The starting design is a nanobody that lies against a TF-B3 domain-containing protein from Ricinus communis, reaching it with all three of its CDR loops.

Target sequence: MQRHSCSKVPEAVVAANKVASLNPFFKVNIRSSHVEHGSLTVPVEFFRSYAKKSIENVTLQVARRQWTVKLLIYRSPHQGCFSAGWSSFAKENSIQVGDACIFELVNSETMLLKVS

Starting nanobody: QVQLVESGGGVVQTGDSLMLSCTVSGHTDSVISAGWFRQTPRKQREFVAAISVDRGSTIYGNSVKGRFTVSRDNAKNMVYLRMNSLKPEDTAVYFCAVKIFGFPLRENEKDYNYWGQGTQVTVSS

Modelled complex:
């Protein structure tokens, strides 16, 4: 059974995509709290840098499947998280503590993030 | 929450080599790239070099290309700048910085999220 693991981006993919065509991304190493509490802390400044309008939801994509997750932004302390939908995404993609996930912005209009 | 500490600065002569080190600690797993910048009292902070964490791809400022090499040791959370053929105009405070999101290879200091305190390099004639 193929695991939908976040850590499978080969170096050849980077070489085949010219540096100018790389999309912006962030990384998260999955900790027990991300699995147990059903939410994933994410860098809020990423979304502020690349969103063209206010965002309530983000679409996560693995291969040809997509999941909608809710983005919550807190002001005190200032941080963001994926909330509703994260648990389902993580479970259906067999995401485990210790996995490294890369979230690559492939469409800023729809806030589509390819996860690998 | 990433902390950076530069080391290896000092006084050297024109033509010498010097290696700077940057120790990265804290939430290091979020780091996507590291860069080196330098500052003199009379000029704005100048981009020196950057390296991506996952791919090891590099870019260099025009004034240092061919003389300086940026490298990293991800297992030790270290970033290095080897400076060869040093000139008096390389005299500056050198800063390391890291990015935790976006495009990894960027020259604009405003794109970097965490910074070290700097280390002085002085190249005498």
């Amino acid at each position: 059974m193929q695991r939908h693991s976040c850590s499978k981006v080969p170096e050849a993919v980077v070489a085949a995509n010219k540096v100018a065509s790389l999309n912006p991304f962030f990384k998260v190493n999955i900790r027990s709290s991300h699995v147990e509490h059903g939410s994933l802390t994410v860098p809020v400044e990423f979304f502020r840098s690349y969103a063209k309008k206010s965002i309530e939801n983000v679409t996560l994509q693995v291969a040809r499947r997509q999941w909608t997750v809710k983005l919550l932004i807190y002001r005190s302390p200032h941080q963001g998280c994926f909330s509703a939908g994260w648990s389902s995404f993580a479970k259906e993609n067999s995401i485990q503590v210790g996995d490294a996930c890369i979230f690559e912005l492939v469409n800023s209009e729809t806030m589509l993030l390819k996860v690998s | 929450q990433v902390q950076l500490v530069e080391s290896g600065g000092g006084v050297v002569q024109t033509g010498d080599s010097l290696m700077l080190s940057c120790t990265v600690s804290g939430h290091t797993d979020s780091v996507i790239s590291a860069g080196w910048f330098r500052q003199t009292p009379r000029k704005q902070r100048e981009f020196v070099a950057a390296i991506s964490v996952d791919r090891g791809s590099t870019i260099y400022g025009n004034s240092v290309k061919g003389r300086f090499t940026v490298s990293r040791d991800n297992a030790k959370n270290m970033v290095y700048l080897r400076m060869n053929s040093l000139k008096p105009e390389d005299t500056a405070v050198y800063f390391c910085a890291v990015k935790i999101f976006g495009f990894p290879l960027r020259e604009n200091e405003k794109d970097y999220n965490y910074w070290g305190q700097g280390t002085q390099v002085t190249v005498s004639s």

Residues are numbered sequentially along each chain, not by an antibody numbering scheme. Every complex described here is a computed model, and every outcome is a prediction drawn from such models, not a measurement.

In the nanobody's CDR1, Asp29 hydrogen-bonds to the target's Asn29, the backbone of Val31 hydrogen-bonds to the target's Lys27, and Ile32 rests on its Phe25 and Lys27. Asp54 of CDR2 forms a salt bridge with that same lysine. CDR3 lays residues 101 to 104 along the target's Leu22 to Phe26, where a loop runs into a strand, and also reaches the helical residues Glu45, Phe46 and Tyr50. Each design below is made from the running best and compared with it, and every swap is in the nanobody.

The first design is Gly102Thr, in CDR3, where the glycine makes a backbone-to-backbone hydrogen bond with the target's Phe25. It ranks far worse, and the model can no longer place the nanobody with confidence. Glycine takes up little room and allows unusual backbone angles, so threonine may crowd the strand or bend the loop away from it.

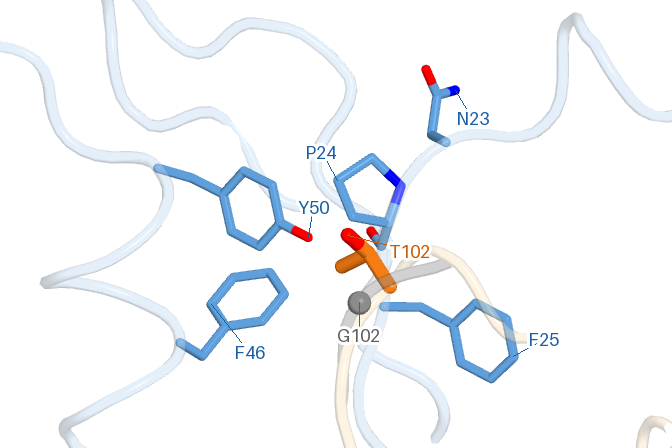
Gly102Thr laid onto the earlier pose, with the old residue in gray, the new side chain in orange and target residues, including Pro24, Phe25 and Tyr50, in blue. Throughout, dashed lines are the polar contacts of just the one model drawn; the text counts only contacts that most of the models share.

Asn113His changes a CDR3 residue that has no lasting contact with the target. This design outperforms the start in silico and becomes the running best. The histidine also stays clear of the target, so the contacts do not explain the gain; an effect on the loop's own shape is one possibility.

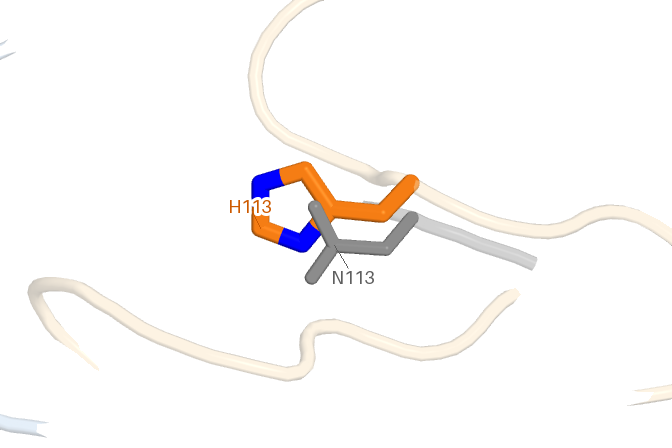
Asn113His, with no target residue near enough to be drawn.

Asp29Glu/Phe101His lengthens the aspartate that bonds to the target's Asn29 and replaces the CDR3 ring that sits against the target's Phe26, Glu45, Phe46 and Tyr50. The pair ranks far worse, with no dependable binding mode. Histidine is a smaller, more polar partner for aromatic rings, and glutamate may overshoot the hydrogen bond, but the two effects cannot be separated.

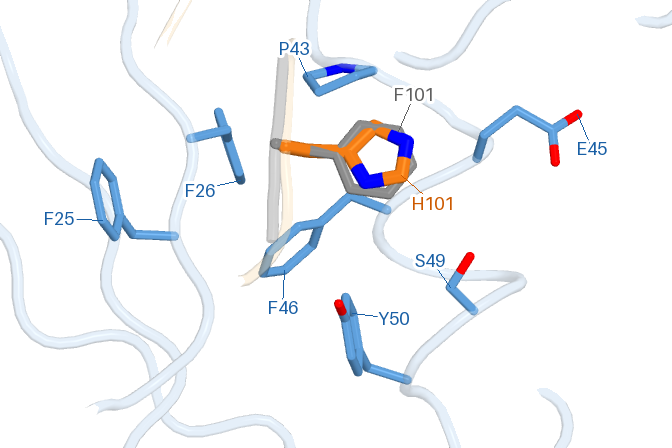
Phe101His laid onto the earlier pose, near the target's Phe26, Glu45, Phe46 and Tyr50.

Phe101Tyr adds just a hydroxyl to the ring that lies among those aromatic target residues. It underperforms the running best in silico. The tyrosine keeps Phe26, Glu45 and Phe46 and picks up Pro43, but loses Tyr50, while the nanobody's Arg55 comes to rest on the target's Val19. The hydroxyl probably forces the ring to reseat, and the new contacts do not seem to repay the change.

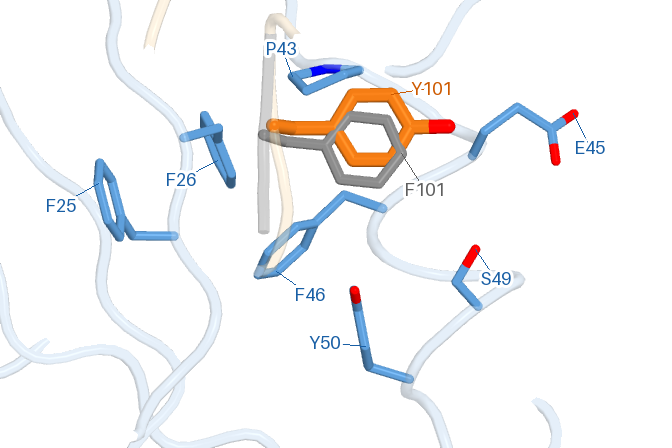
Phe101Tyr with the target's Phe26, Pro43, Glu45, Phe46 and Tyr50.

Gly102Val puts a branched, nonpolar side chain on the residue whose backbone pairs with the target's Phe25. The design ranks far worse and its placement is uncertain. Valine resembles threonine in shape but has no hydroxyl, which suggests that bulk or backbone restriction matters here more than polarity.

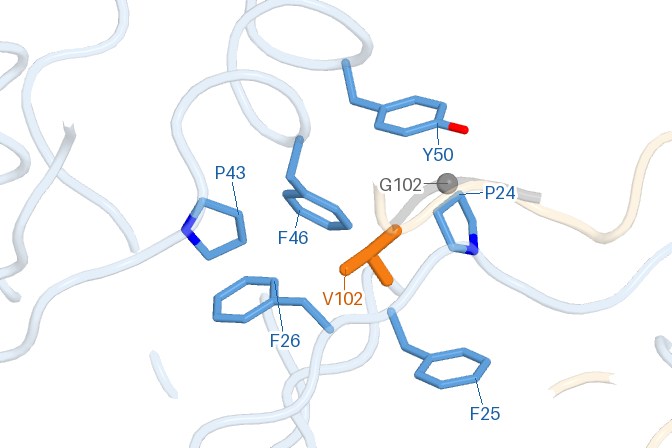
Gly102Val near the target's Pro24, Phe25, Phe26 and Tyr50.

Asp29Gln/Arg55Ile removes a charge from both CDR1 and CDR2. The aspartate bonds to the target's Asn29, whereas the arginine only grazes its Val14. In silico the design underperforms by a wide margin, and no reliable complex emerges. Disturbing the hydrogen bond is a plausible cause, though the loss of the arginine could matter as well.

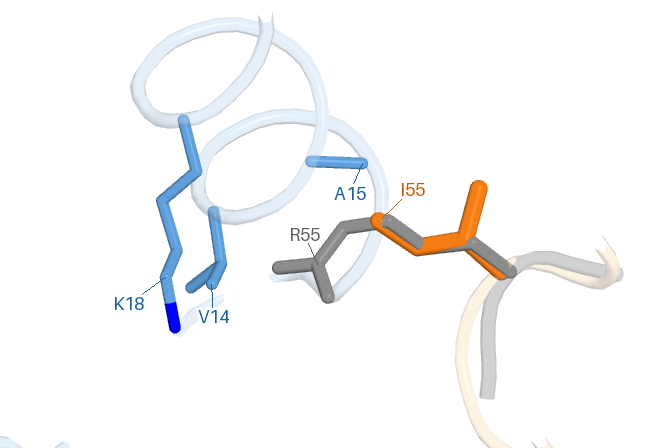
Arg55Ile laid onto the earlier pose, beside the target's Val14, Ala15 and Lys18.

With Gly102Arg, the glycine bonded to the target's Phe25 gives way to a long, flexible, positively charged residue. This ranks far worse, leaving the docking in doubt. Arginine does not branch next to the backbone, so the trouble at this position appears to go beyond the shape that threonine and valine share.

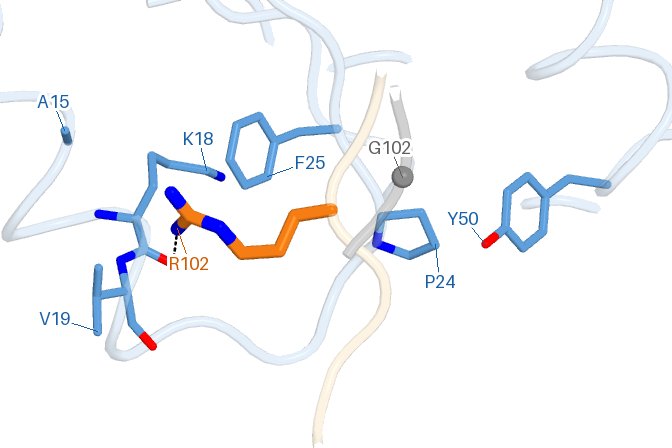
Gly102Arg with the target's Lys18, Val19, Pro24, Phe25 and Tyr50.

Gly102Ile offers a larger hydrophobic group at the same backbone contact with the target's Phe25. It too ranks far worse, without a trustworthy placement. Polar, charged and nonpolar replacements have all fared alike, as expected if the loop needs glycine's small size or backbone freedom to meet the strand.

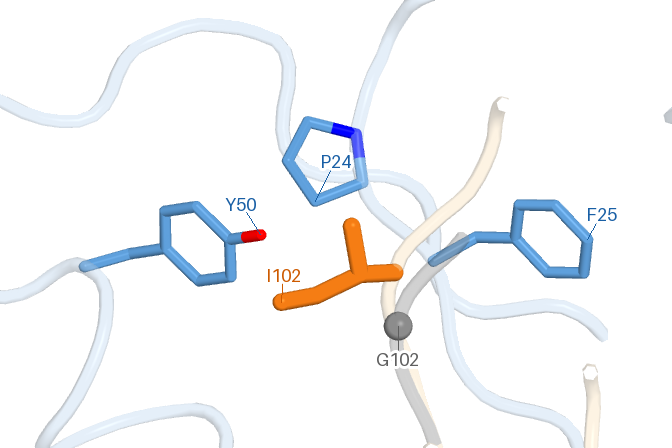
Gly102Ile near the target's Pro24, Phe25 and Tyr50.

Asp29Asn/Phe101Ile neutralizes the aspartate facing the target's Asn29 and sets an aliphatic side chain in place of the ring against its Phe26, Phe46 and Tyr50. The result is a far worse rank and an unresolved binding mode. Isoleucine is hydrophobic but lacks a flat aromatic face, and asparagine accepts hydrogen bonds less strongly than aspartate. Either swap could be responsible.

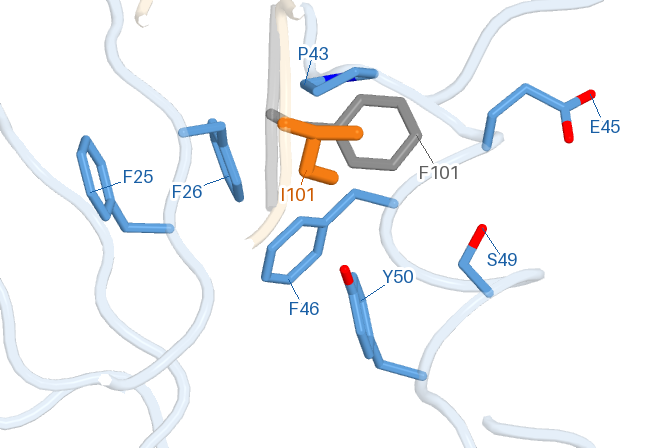
Phe101Ile laid onto the earlier pose, among the target's Phe26, Glu45, Phe46 and Tyr50.

Ile100Val/Phe101Asn alters neighbors in CDR3: an isoleucine that just brushes the target's Phe26, and the phenylalanine seated in its aromatic patch. The design underperforms heavily in silico and finds no convincing fit. A small polar amide in place of the ring seems the likelier cause, although neither swap is tested alone.

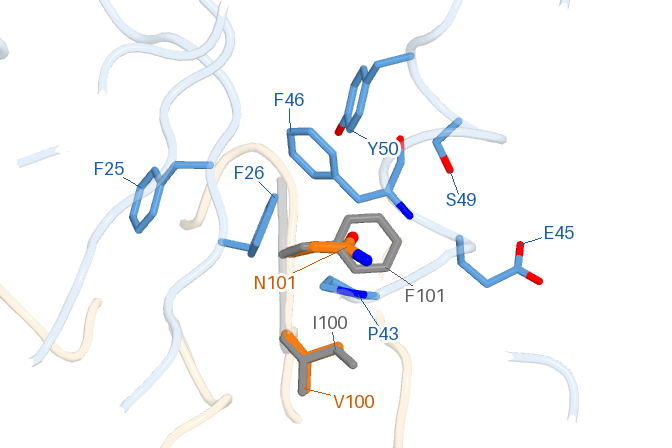
Ile100Val/Phe101Asn laid onto the earlier pose, with the target's Phe26, Glu45, Phe46 and Tyr50.

Phe101Glu, as a single swap, brings a negative charge to the position that touches the target's Phe26, Glu45, Phe46 and Tyr50. It ranks far worse, and the model cannot settle on a complex. A carboxylate is costly to bury among aromatic rings, and here it may also be repelled by Glu45.

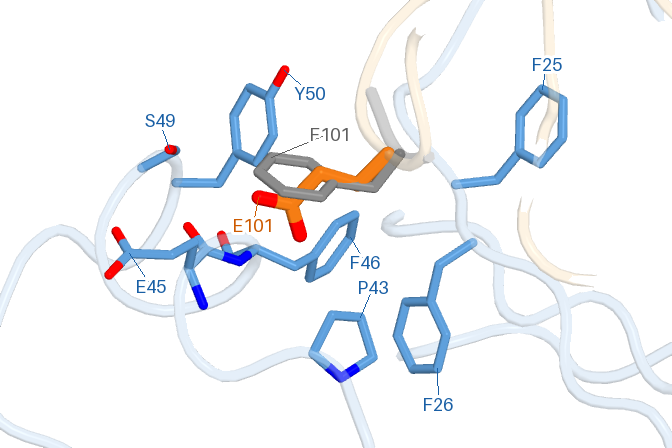
Phe101Glu laid onto the earlier pose, near the target's Phe26, Glu45, Phe46 and Tyr50.

Val31Ala/Arg106Glu trims a CDR1 valine, which in the running best only skims the target's Lys27, and reverses the charge of a CDR3 residue with no consistent target contact. The pair ranks better and becomes the running best, with His113 retained. The backbone of Ala31 makes the hydrogen bond to Lys27 seen in the starting design, while Glu106 stays off the target. A smaller side chain may let CDR1 settle closer, but the charge reversal could also contribute, so the credit belongs to the pair.

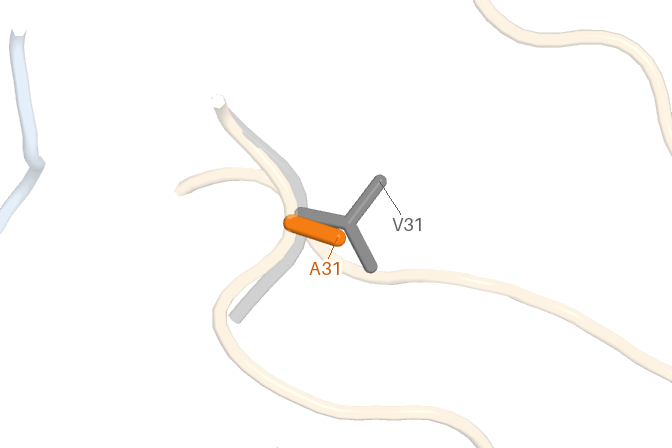
Val31Ala, shown without any target residue because none is close enough to be drawn.

Pro104Gly removes the CDR3 ring that leans on the target's Phe25. This design underperforms in silico. The nanobody shifts on the target, and the glycine makes only glancing contact with Ser21 and Phe25. Proline probably supplies both a nonpolar surface for the phenyl ring and a constraint on the loop, and glycine offers neither.

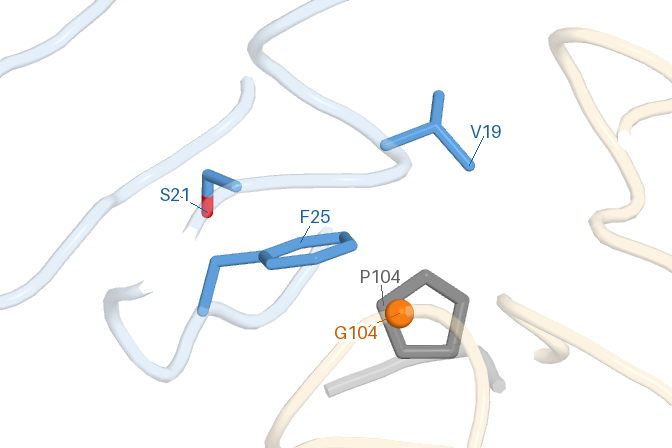
Pro104Gly with the target's Val19, Ser21 and Phe25.

Phe101Gly strips away the whole side chain that nestles among the target's Phe26, Phe46 and Tyr50. It ranks far worse, and no credible placement remains. Since this swap adds neither charge nor bulk, it suggests that the ring itself is an anchor, though a second glycine in a row may also loosen the loop.

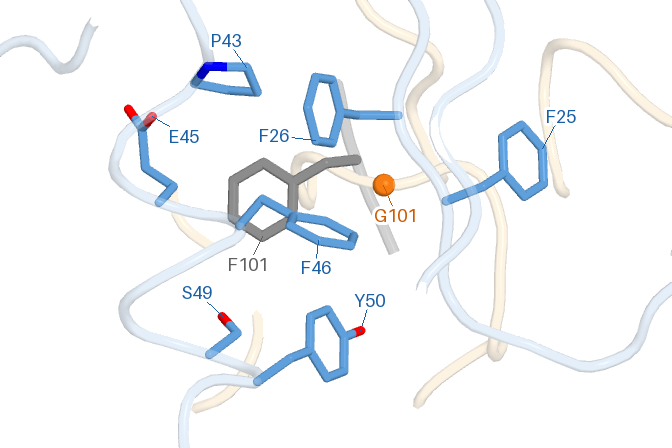
Phe101Gly beside the target's Phe26, Glu45, Phe46 and Tyr50.

Pro104Ala leaves a methyl group where the proline meets the target's Phe25. The design ranks far worse and cannot be docked with confidence. This again points to a need for proline's ring, but the contacts do not explain why alanine fares worse than glycine.

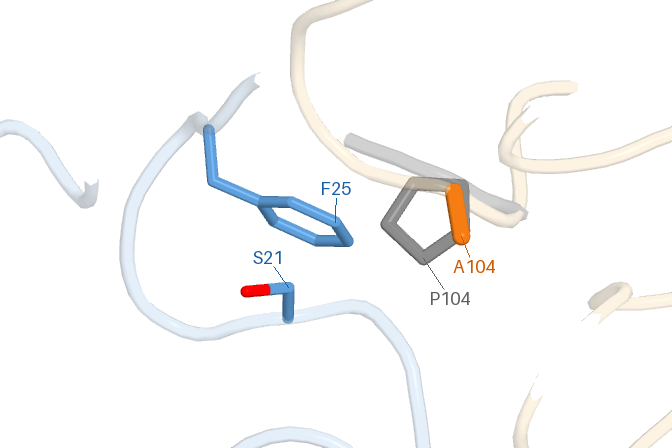
Pro104Ala laid onto the earlier pose, near the target's Ser21 and Phe25.

Ser30Ala/Phe103Arg changes a CDR1 serine with no regular target contact and a CDR3 phenylalanine that, in the running best, lies against the target's Asn23, Pro24 and Tyr50. Together the swaps rank worse. Ala30 lightly touches Lys27, while Arg103 hydrogen-bonds to the backbone of Leu22 and lies along Leu22 and Pro24, giving up Asn23 and Tyr50. The new bond may not offset the cost of putting a charge on a largely nonpolar surface, though the arginine's effect is not isolated.

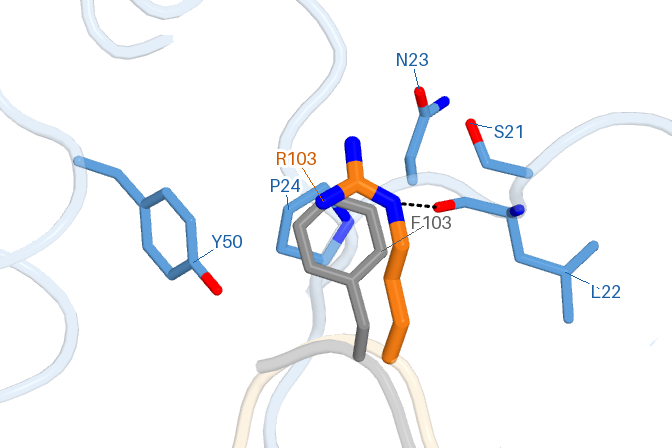
Phe103Arg with the target's Leu22, Asn23, Pro24 and Tyr50.

Ser30Ala/Ser33Asp replaces two CDR1 serines, neither in sustained contact with the target. The design ranks about level with the running best and is not carried forward. Ala30 again brushes the target's Lys27, and Asp33 finds no steady partner. Unless these swaps cancel each other, Ser30Ala matters little, which makes arginine the likelier cause of the previous loss.

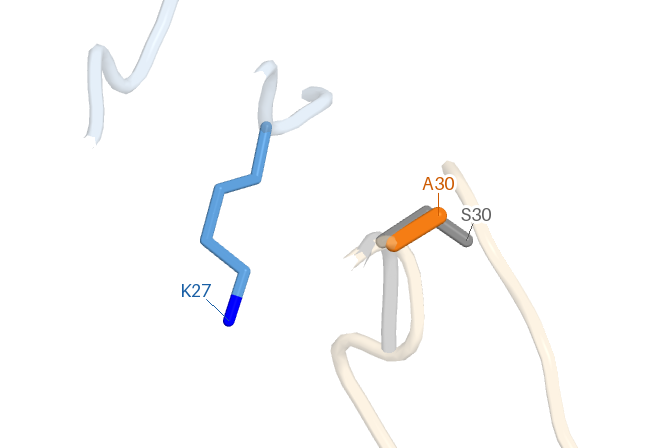
Ser30Ala near the target's Lys27.

Phe103Leu exchanges the ring lying against the target's Asn23, Pro24 and Tyr50 for a smaller aliphatic side chain. It outperforms the running best in silico and takes its place. Leucine keeps Asn23 and Pro24 and reaches Leu22, while the Tyr50 contact is lost. A compact hydrophobic group may follow this target loop more closely than a rigid ring, without the charge that arginine brings.

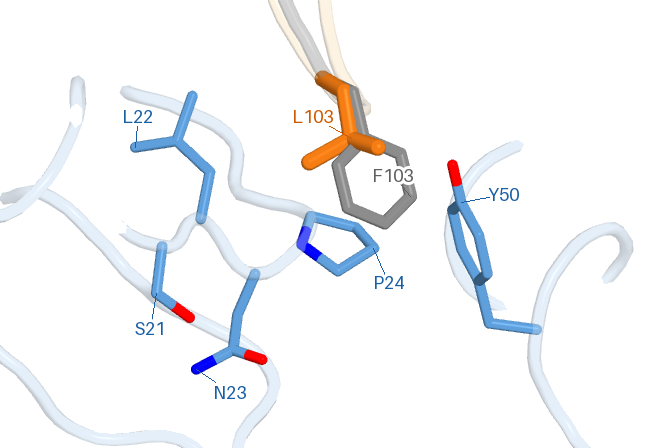
Phe103Leu with the target's Leu22, Asn23, Pro24 and Tyr50.

The best design overall is therefore Val31Ala/Phe103Leu/Arg106Glu/Asn113His. It ranks far better than the start, and its interface is predicted with confidence.

Final nanobody: QVQLVESGGGVVQTGDSLMLSCTVSGHTDSAISAGWFRQTPRKQREFVAAISVDRGSTIYGNSVKGRFTVSRDNAKNMVYLRMNSLKPEDTAVYFCAVKIFGLPLEENEKDYHYWGQGTQVTVSS

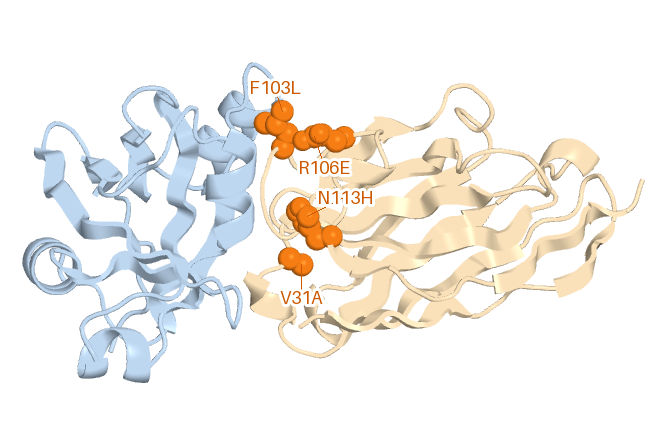
The final complex, with the target in pale blue, the nanobody in pale orange and the side chains that differ from the start as orange spheres.

The predictions favor a binder whose interface is carried by CDR3 residues 101 to 104. Position 101 does best as phenylalanine, set among the target's Phe26, Glu45, Phe46 and Tyr50; even tyrosine ranks worse, and glutamate or glycine far worse. Position 102 calls for glycine, pairing backbone to backbone with the target's Phe25. Position 103 has more latitude and favors leucine against the target's Leu22 to Pro24, while position 104 favors proline on its Phe25.

Around this core, the best model keeps the nanobody's Asp29 bonded to the target's Asn29, Ile32 against Phe25, and both Asp54 and the backbone of Ala31 engaged with Lys27. Every design that replaces Asp29 ranks far worse, but always with a second swap, so keeping it is a precaution. His113 is favored without touching the target, and Glu106 only as part of a pair with Ala31. The changes to avoid, by these predictions, are added bulk at 102, loss of the ring at 101 or 104, and charge at 101 and probably at 103.